Q: The target is a DUF3883 domain-containing protein from Sphingomonadaceae.

Target sequence: MIEDVPVAGLPPREAGQQTARKAVQVLLAKDARYHCPTGIERKALLVGYAMRGMTLYGAAFDVLRLNHPIALTDAEAIARSIDAITVCEIKSTNRANIGPELKGYMFNITAAEHLTAQSVGARYRFVFVSTVTGEHCEMSLNEVFGRARGMYPAWHIRF

Starting minibinder sequence: MDSELLDNLVQALSDKLGIPPSLVRALLASAFQDAPEEGAEENIAEIIDVLVFIMGGKKSRAEVADILLEAAGGHEELREILERIKRS

A model of the two together, with the target as the first chain:
Amino acid sequence: MIEDVPVAGLPPREAGQQTARKAVQVLLAKDARYHCPTGIERKALLVGYAMRGMTLYGAAFDVLRLNHPIALTDAEAIARSIDAITVCEIKSTNRANIGPELKGYMFNITAAEHLTAQSVGARYRFVFVSTVTGEHCEMSLNEVFGRARGMYPAWHIRF
Amino acid sequence: MDSELLDNLVQALSDKLGIPPSLVRALLASAFQDAPEEGAEENIAEIIDVLVFIMGGKKSRAEVADILLEAAGGHEELREILERIKRS
């Protein structure tokens, strides 16, 4: 499964956070185009996207891919250069091979990720990362749906 | 939350902070319109921190939370969330 693999001896939430941090580190080491925003940069990103009429959900992304350097603490600079930014959510696996088309993997897309994809469009992408080899691939939400062999909805129902 | 509550919050924040209503609405959407209920407190806390960031230190978390509390009216669940955020 593509789901975060728990670190032995830790609660599931803490183990998932450590696995996600490892995937970010592996990706950044393998591909210099990716950047993990700081807390200040994350706040500026939310503002810059909002200036362009887009809702960027803080929980829906881990890293950015930049076409060129951008002053990421400056929300106006972000808004001006928004087309040079790809906002990325990392999905990790501890398997050595991702393989073409993610064959044999299952993962969740959260409501925040789905909504961010709808708001941002093609420049919101999932990055699937092997924490073992650093192999990674990007897919838009549309590409994920186009390759899916099955989708199994879960409903959150509020009365 | 319903659109009337969102409109009230947008208006109050825009009036009190001097931020354009369209910007405020885009920021609040993640916390109030489309987010799952179980993540609402974290989403609201994040947006408060973003608003504090926009204000450049001119407003505290508590001051921004108070603006939201005044606009929340009788929405008990939202008020409880805002009170917890104000104390943190």

All structures and outcomes here are computed predictions, and none has been tested experimentally.

Is binding to the target lower or higher after the binder substitutions D34->V/E46->W?

A: Lower, by prediction, so the starting design stays the reference. Binder loop residue 34 goes from grazing target Y57 and L115 to resting against Y57. In helix 3, W46 keeps the glutamate's contact with target L46 and adds R42 and K43. Binder Q33 also gains a hydrogen bond to target Y57. These added contacts do not explain the decline.

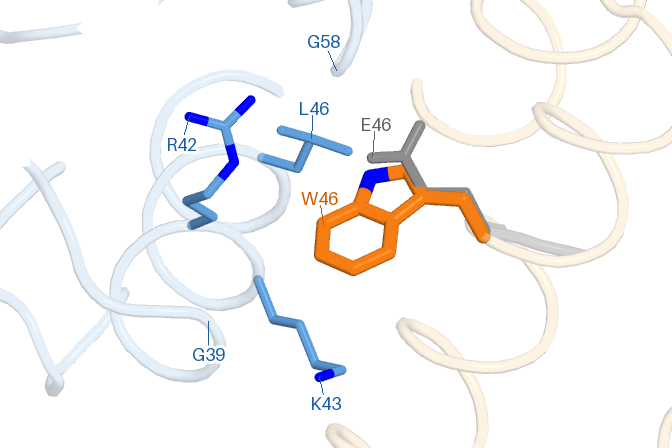
E46->W near target R42, K43 and L46, with the old side chain gray, the new one orange and target residues blue. The close-ups each come from a single predicted structure, whose polar contacts are dashed; the discussion ignores those that don't recur across predictions.

Q: Could L23->K/F53->Y/I54->V boost binding?

A: No, predicted binding falls sharply. In the reference, binder L23 in helix 2 lies against target A50 and M51. In helix 3, F53 covers target K43, A44 and V47, and binder I54 also meets V47. The variant has no reliable bound arrangement. Adding a charge and a hydroxyl while trimming a side chain may spoil this largely nonpolar patch.

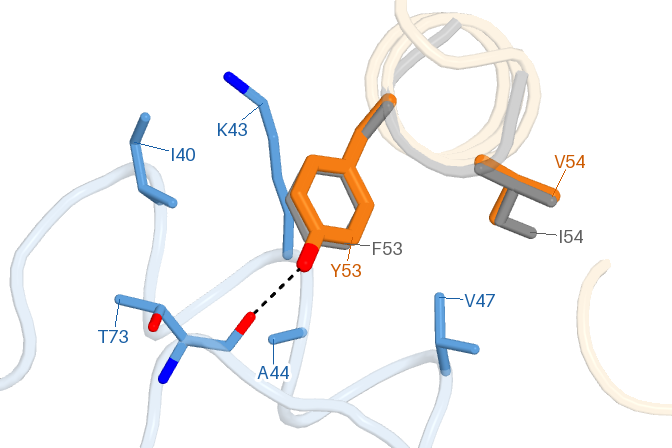
F53->Y/I54->V near target K43, A44 and V47.

Q: Does L27->M/E37->D/F53->I disrupt the binder's association with the target?

A: Yes, severe disruption is predicted, and the binder cannot be placed with confidence. Beforehand, its L27 in helix 2 touches target L46 and A50, and its loop residue E37 forms a salt bridge with target R158. Methionine and isoleucine remain hydrophobic, so shape may matter at 27 and 53, though aspartate's shorter reach could contribute.

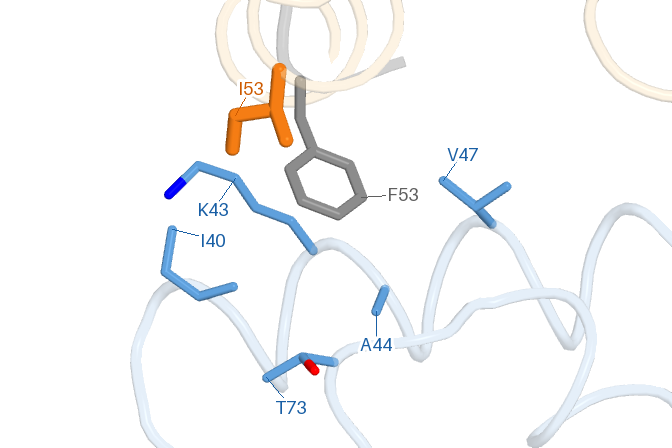
F53->I overlaid on the reference pose, near target K43, A44 and V47.

Q: Imagine a binder differing from the reference only by A26->H/Q33->N/A65->V. How would its affinity compare?

A: Higher predicted affinity, making it the new reference. In helix 2, H26 keeps alanine's contact with target A50 and backbone hydrogen bond to T55, adding contact with G53 and another hydrogen bond to T55. Binder loop residue 33, previously without a steady partner, now hydrogen-bonds to target Y57 and lies against Y57 and L115. Binder P36 gains target H156, while E37 loses its salt bridge. Position 65 in helix 4 has no lasting contact either way, so the two polar substitutions are the likelier contributors.

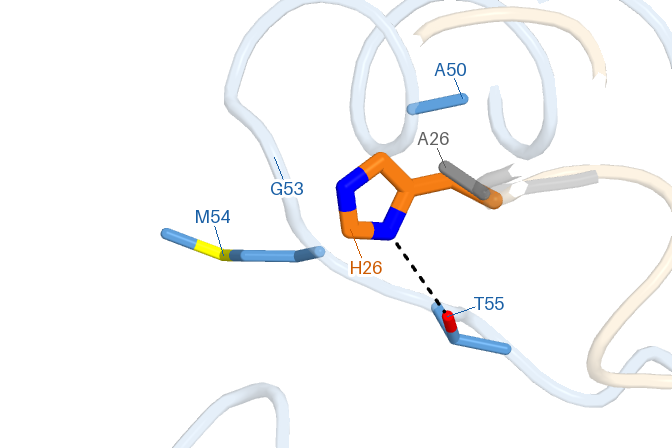
A26->H near target A50, G53 and T55.

Q: How does N33->H/F53->L look for binding?

A: Very poor; modelled binding deteriorates greatly. Binder H33 still touches target Y57 and L115 but lacks the hydrogen bond, and binder H26 loses its backbone bond to target T55. Leucine at 53 holds none of phenylalanine's contacts with target K43, A44 and V47, suggesting that the broad ring is needed to span them.

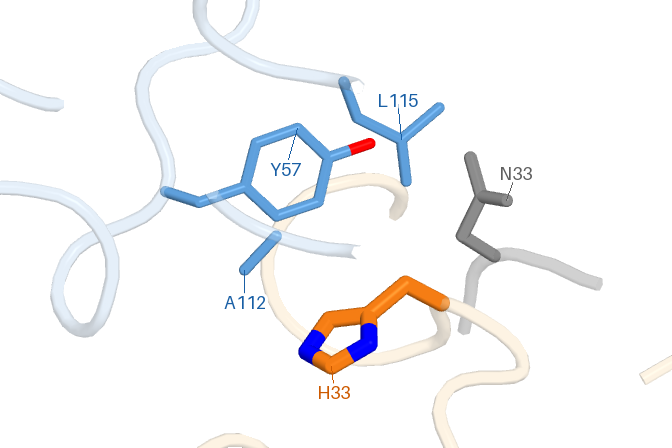
N33->H near target Y57, A112 and L115.

Q: What would you expect S30->P/P36->T/L68->M to do to binding strength?

A: Probably strengthen it, and on that prediction it becomes the reference. In helix 2, P30 adds target T55 to serine's contact with Y57. In the binder loop, T36 meets target Y57, A111 and A112, where proline met H156. Position 68 in helix 4 still has no steady contact. Binder E37 regains its salt bridge to target R158, although binder H26 loses its backbone hydrogen bond and N33 its bond to target Y57. Broader packing around that tyrosine may outweigh those losses.

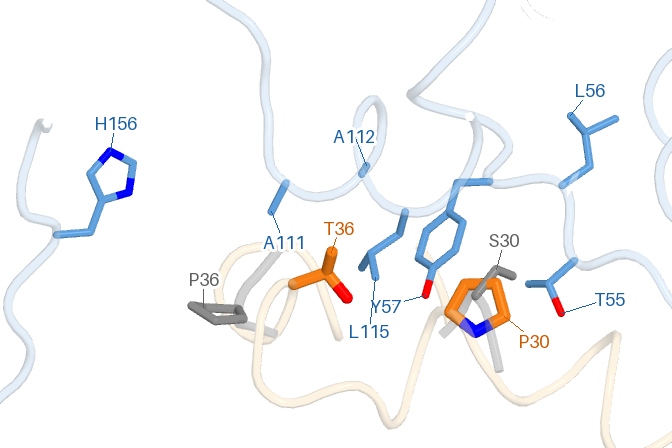
S30->P/P36->T near target T55, Y57, A111 and A112.

Q: Is binding lower or higher after H26->A/P30->S/T36->P?

A: Lower, as modelled. This step restores three starting residues. Binder A26 keeps only target A50, giving up G53 and the hydrogen bond to T55. Binder S30 keeps only target Y57, and P36 merely brushes target A111. Target L46 also exchanges binder L27 for V50. Thinner coverage of the target's T55 and Y57 loop plausibly explains the drop.

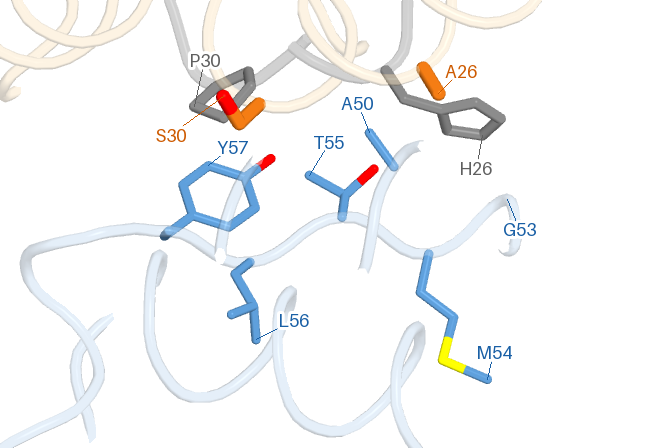
H26->A/P30->S near target A50, G53, T55 and Y57.

Q: Could H26->Q/T36->F/M68->L boost binding?

A: No, predicted binding stays about level, and the reference stands. Binder Q26 preserves histidine's contacts, including the hydrogen bond to target T55, and adds M54. Binder F36 keeps threonine's partners and adds target L115, while position 68 remains uninvolved. Target L46 again trades binder L27 for V50. Positions 26 and 36 seem tolerant, but the extra contacts bring no net benefit.

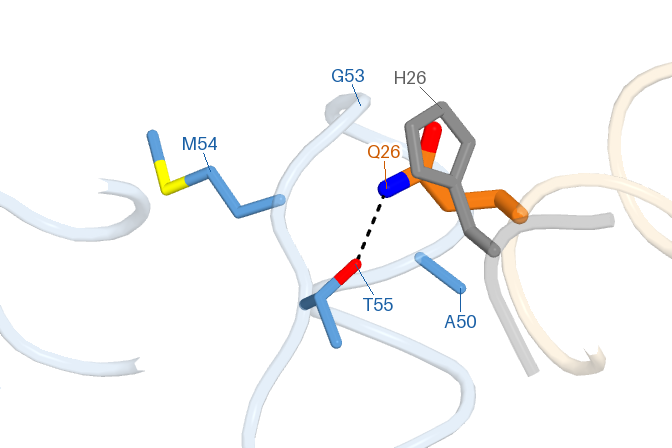
H26->Q near target A50, G53, M54 and T55.

Q: Does H26->A/T36->P/F53->K disrupt association?

A: Yes, the predicted disruption is severe, with no dependable complex. The first two substitutions appeared in an earlier, milder decline, which casts suspicion on binder K53. It would replace an aromatic ring with a positive charge beside target K43 and the nonpolar V47.

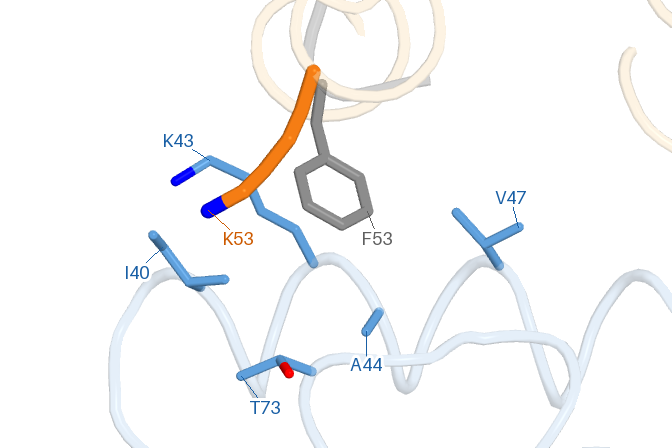
F53->K overlaid on the reference pose, near target K43, A44 and V47.

Q: Imagine the reference with only L23->R/L27->S/F53->N changed. How would its affinity compare?

A: Far lower by prediction, and its position on the target is uncertain. Three hydrophobic binder residues that covered the target helix from K43 to M51 become charged or polar. That probably removes much of the benefit of burying this surface, though their individual shares cannot be separated.

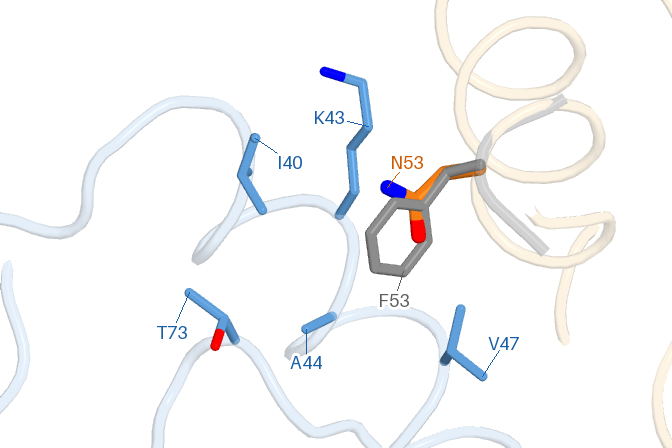
F53->N overlaid on the reference pose, near target K43, A44 and V47.

Q: How does H26->V/N43->Y look for binding?

A: Promising: computed binding improves, and this becomes the reference. Binder V26 sits against target A50, G53 and T55 without histidine's hydrogen bond, so that bond appears dispensable. In helix 3, Y43 reaches target Y57, where asparagine had no steady partner. Binder V50 gains target L46, while E37 loses packing against target R158. Compact nonpolar packing and contact between the two tyrosines may both help.

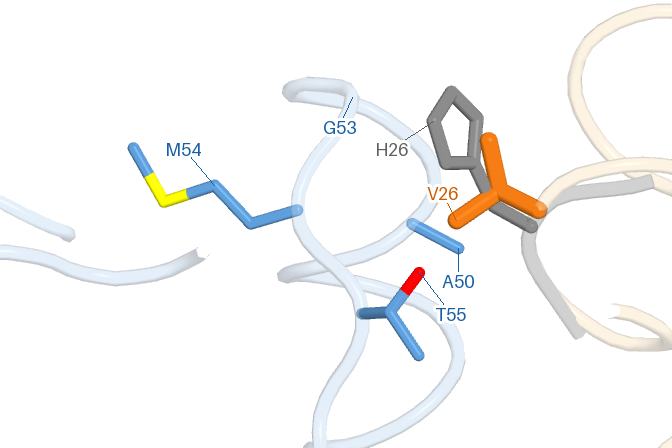
H26->V near target A50, G53 and T55.

Q: What would you expect from A29->L/A35->G?

A: Weaker binding is expected. Binder position 29 in helix 2 only skims target T55 and Y57, even as leucine. Loop position 35 shifts from grazing target A111 and L115 to grazing R158. Binder T36 loses target A111 and A112, and binder V26 loses target G53. Glycine's flexibility may loosen the loop that positions T36.

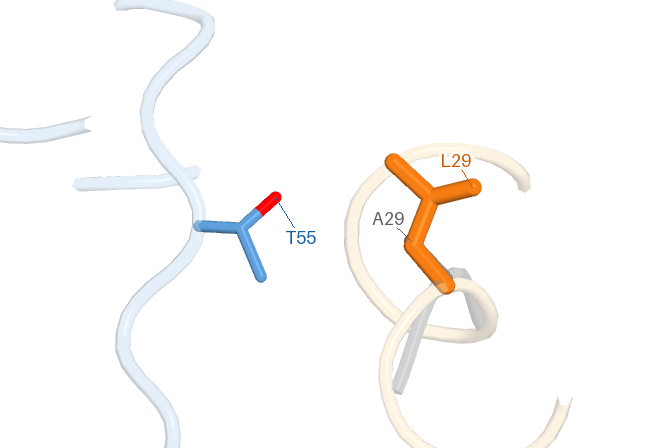
A29->L near target T55.

Q: Is binding lower or higher after L27->A/E46->D?

A: Much lower in the prediction, which yields no trustworthy placement. In the reference, binder L27 and E46 both lean on target L46, and L27 also meets target A50. Shortening both side chains probably leaves that target leucine poorly covered.

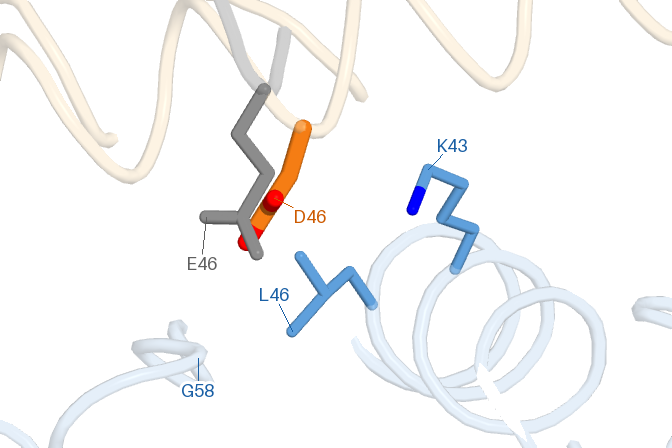
E46->D near target K43, L46 and G58.

Q: Could V26->D/V50->P boost binding?

A: No, it is predicted to reduce binding greatly, leaving the bound geometry unresolved. Aspartate puts a charge where binder V26 met target A50, G53 and T55. Binder V50 rests on target K43 and L46 from within helix 3, which proline could distort. Either change might be responsible.

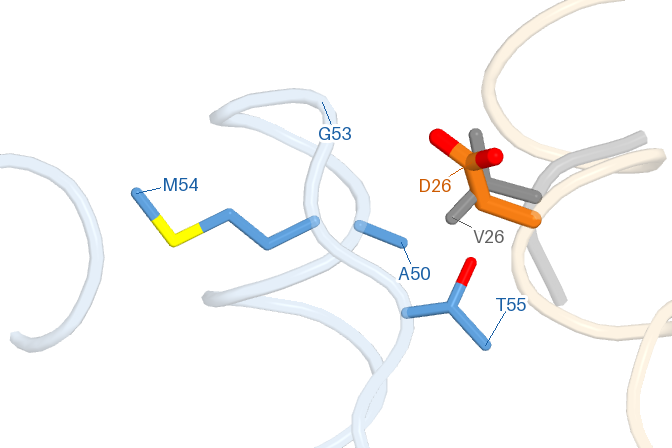
V26->D near target A50, G53 and T55.

Q: Does T36->M/E38->S/E46->Y disrupt association?

A: Yes, modelled association weakens. Binder M36 keeps target Y57 and A112 and swaps A111 for L115. In the same loop, S38 lacks glutamate's hydrogen bond to target H156. Binder Y46 still meets target L46, but binder V50 loses that contact and V26 loses target T55. The missing bond and reduced packing could both matter.

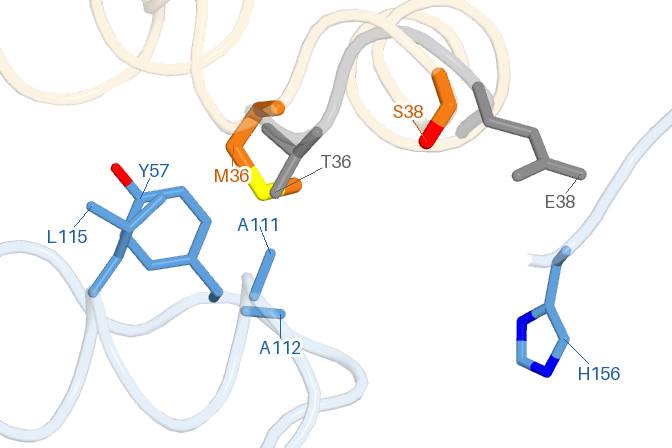
T36->M/E38->S near target Y57, A111, A112, L115 and H156.

Q: Suppose a binder differs from the reference only by L27->S/E37->D/E46->Q. How would its affinity compare?

A: Far lower predicted affinity, with no convincing fit to the target. Binder E37 only grazes target R158 in the reference, and glutamine at 46 is close to glutamate in size. The likeliest cause is therefore the small, polar S27 replacing leucine against target L46 and A50, though this step does not isolate it.

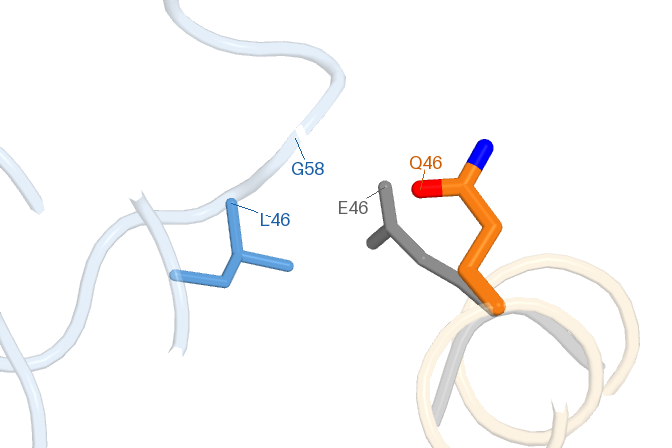
E46->Q overlaid on the reference pose, near target L46 and G58.

Q: How does P30->A/E46->A/I54->V look for binding?

A: Very poor; predicted binding drops steeply, and no clear binding mode emerges. Binder P30 had covered target T55 and Y57, binder E46 target L46, and binder I54 target V47. All three shrink, plausibly thinning the packing at several places at once.

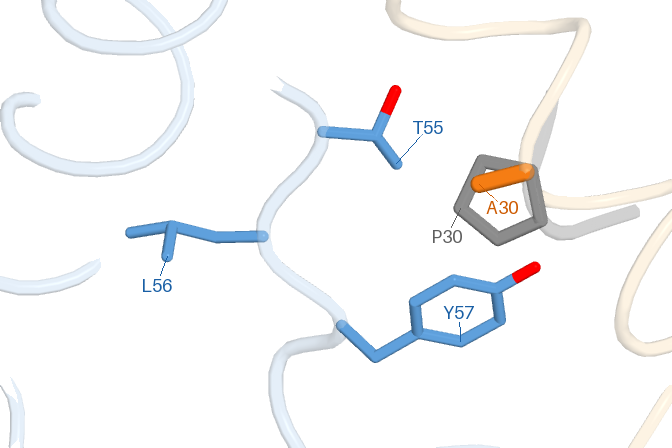
P30->A overlaid on the reference pose, near target T55, L56 and Y57.

Q: Which design comes out best, and what does this target want from a binder?

A: The best carries A26->V/S30->P/Q33->N/P36->T/N43->Y/A65->V/L68->M. It is predicted to bind far better than the start, with a confidently modelled interface.

Its sequence: MDSELLDNLVQALSDKLGIPPSLVRVLLAPAFNDATEEGAEEYIAEIIDVLVFIMGGKKSRAEVVDIMLEAAGGHEELREILERIKRS

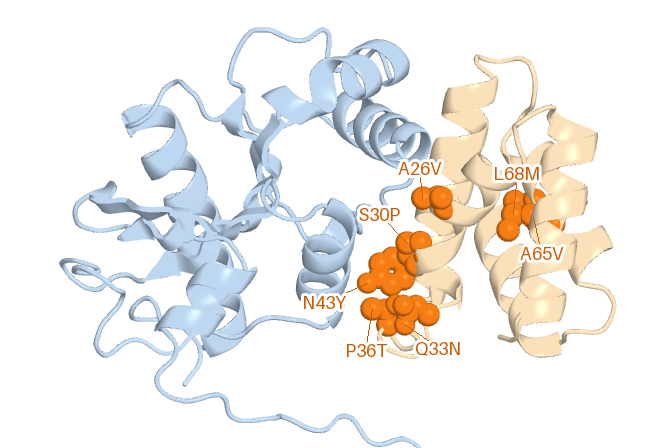
The final complex, with the target pale blue, the binder pale orange and side chains that differ from the start as orange spheres.

A: The predictions favor a hydrophobic binder face of L23, L27, V50, F53 and I54 against the target helix from K43 to M51. They favor keeping phenylalanine at 53, leucine at 27 and glutamate at 46, the last beside target L46. Every variant replacing one of these fares worse, though always alongside other substitutions.

Around the target's G53 to Y57 loop, they favor an uncharged binder residue larger than alanine at 26, proline at 30 and tyrosine at 43. In the binder loop, threonine at 36 links target Y57 to A111 and A112, with phenylalanine apparently tolerated, and glutamate at 38 reaches target H156.

They argue against charged, polar or smaller residues on the hydrophobic face and, more tentatively, against aspartate at 26, glycine at 35 and proline within helix 3. Bulk that simply adds contacts is no guarantee of better predicted binding.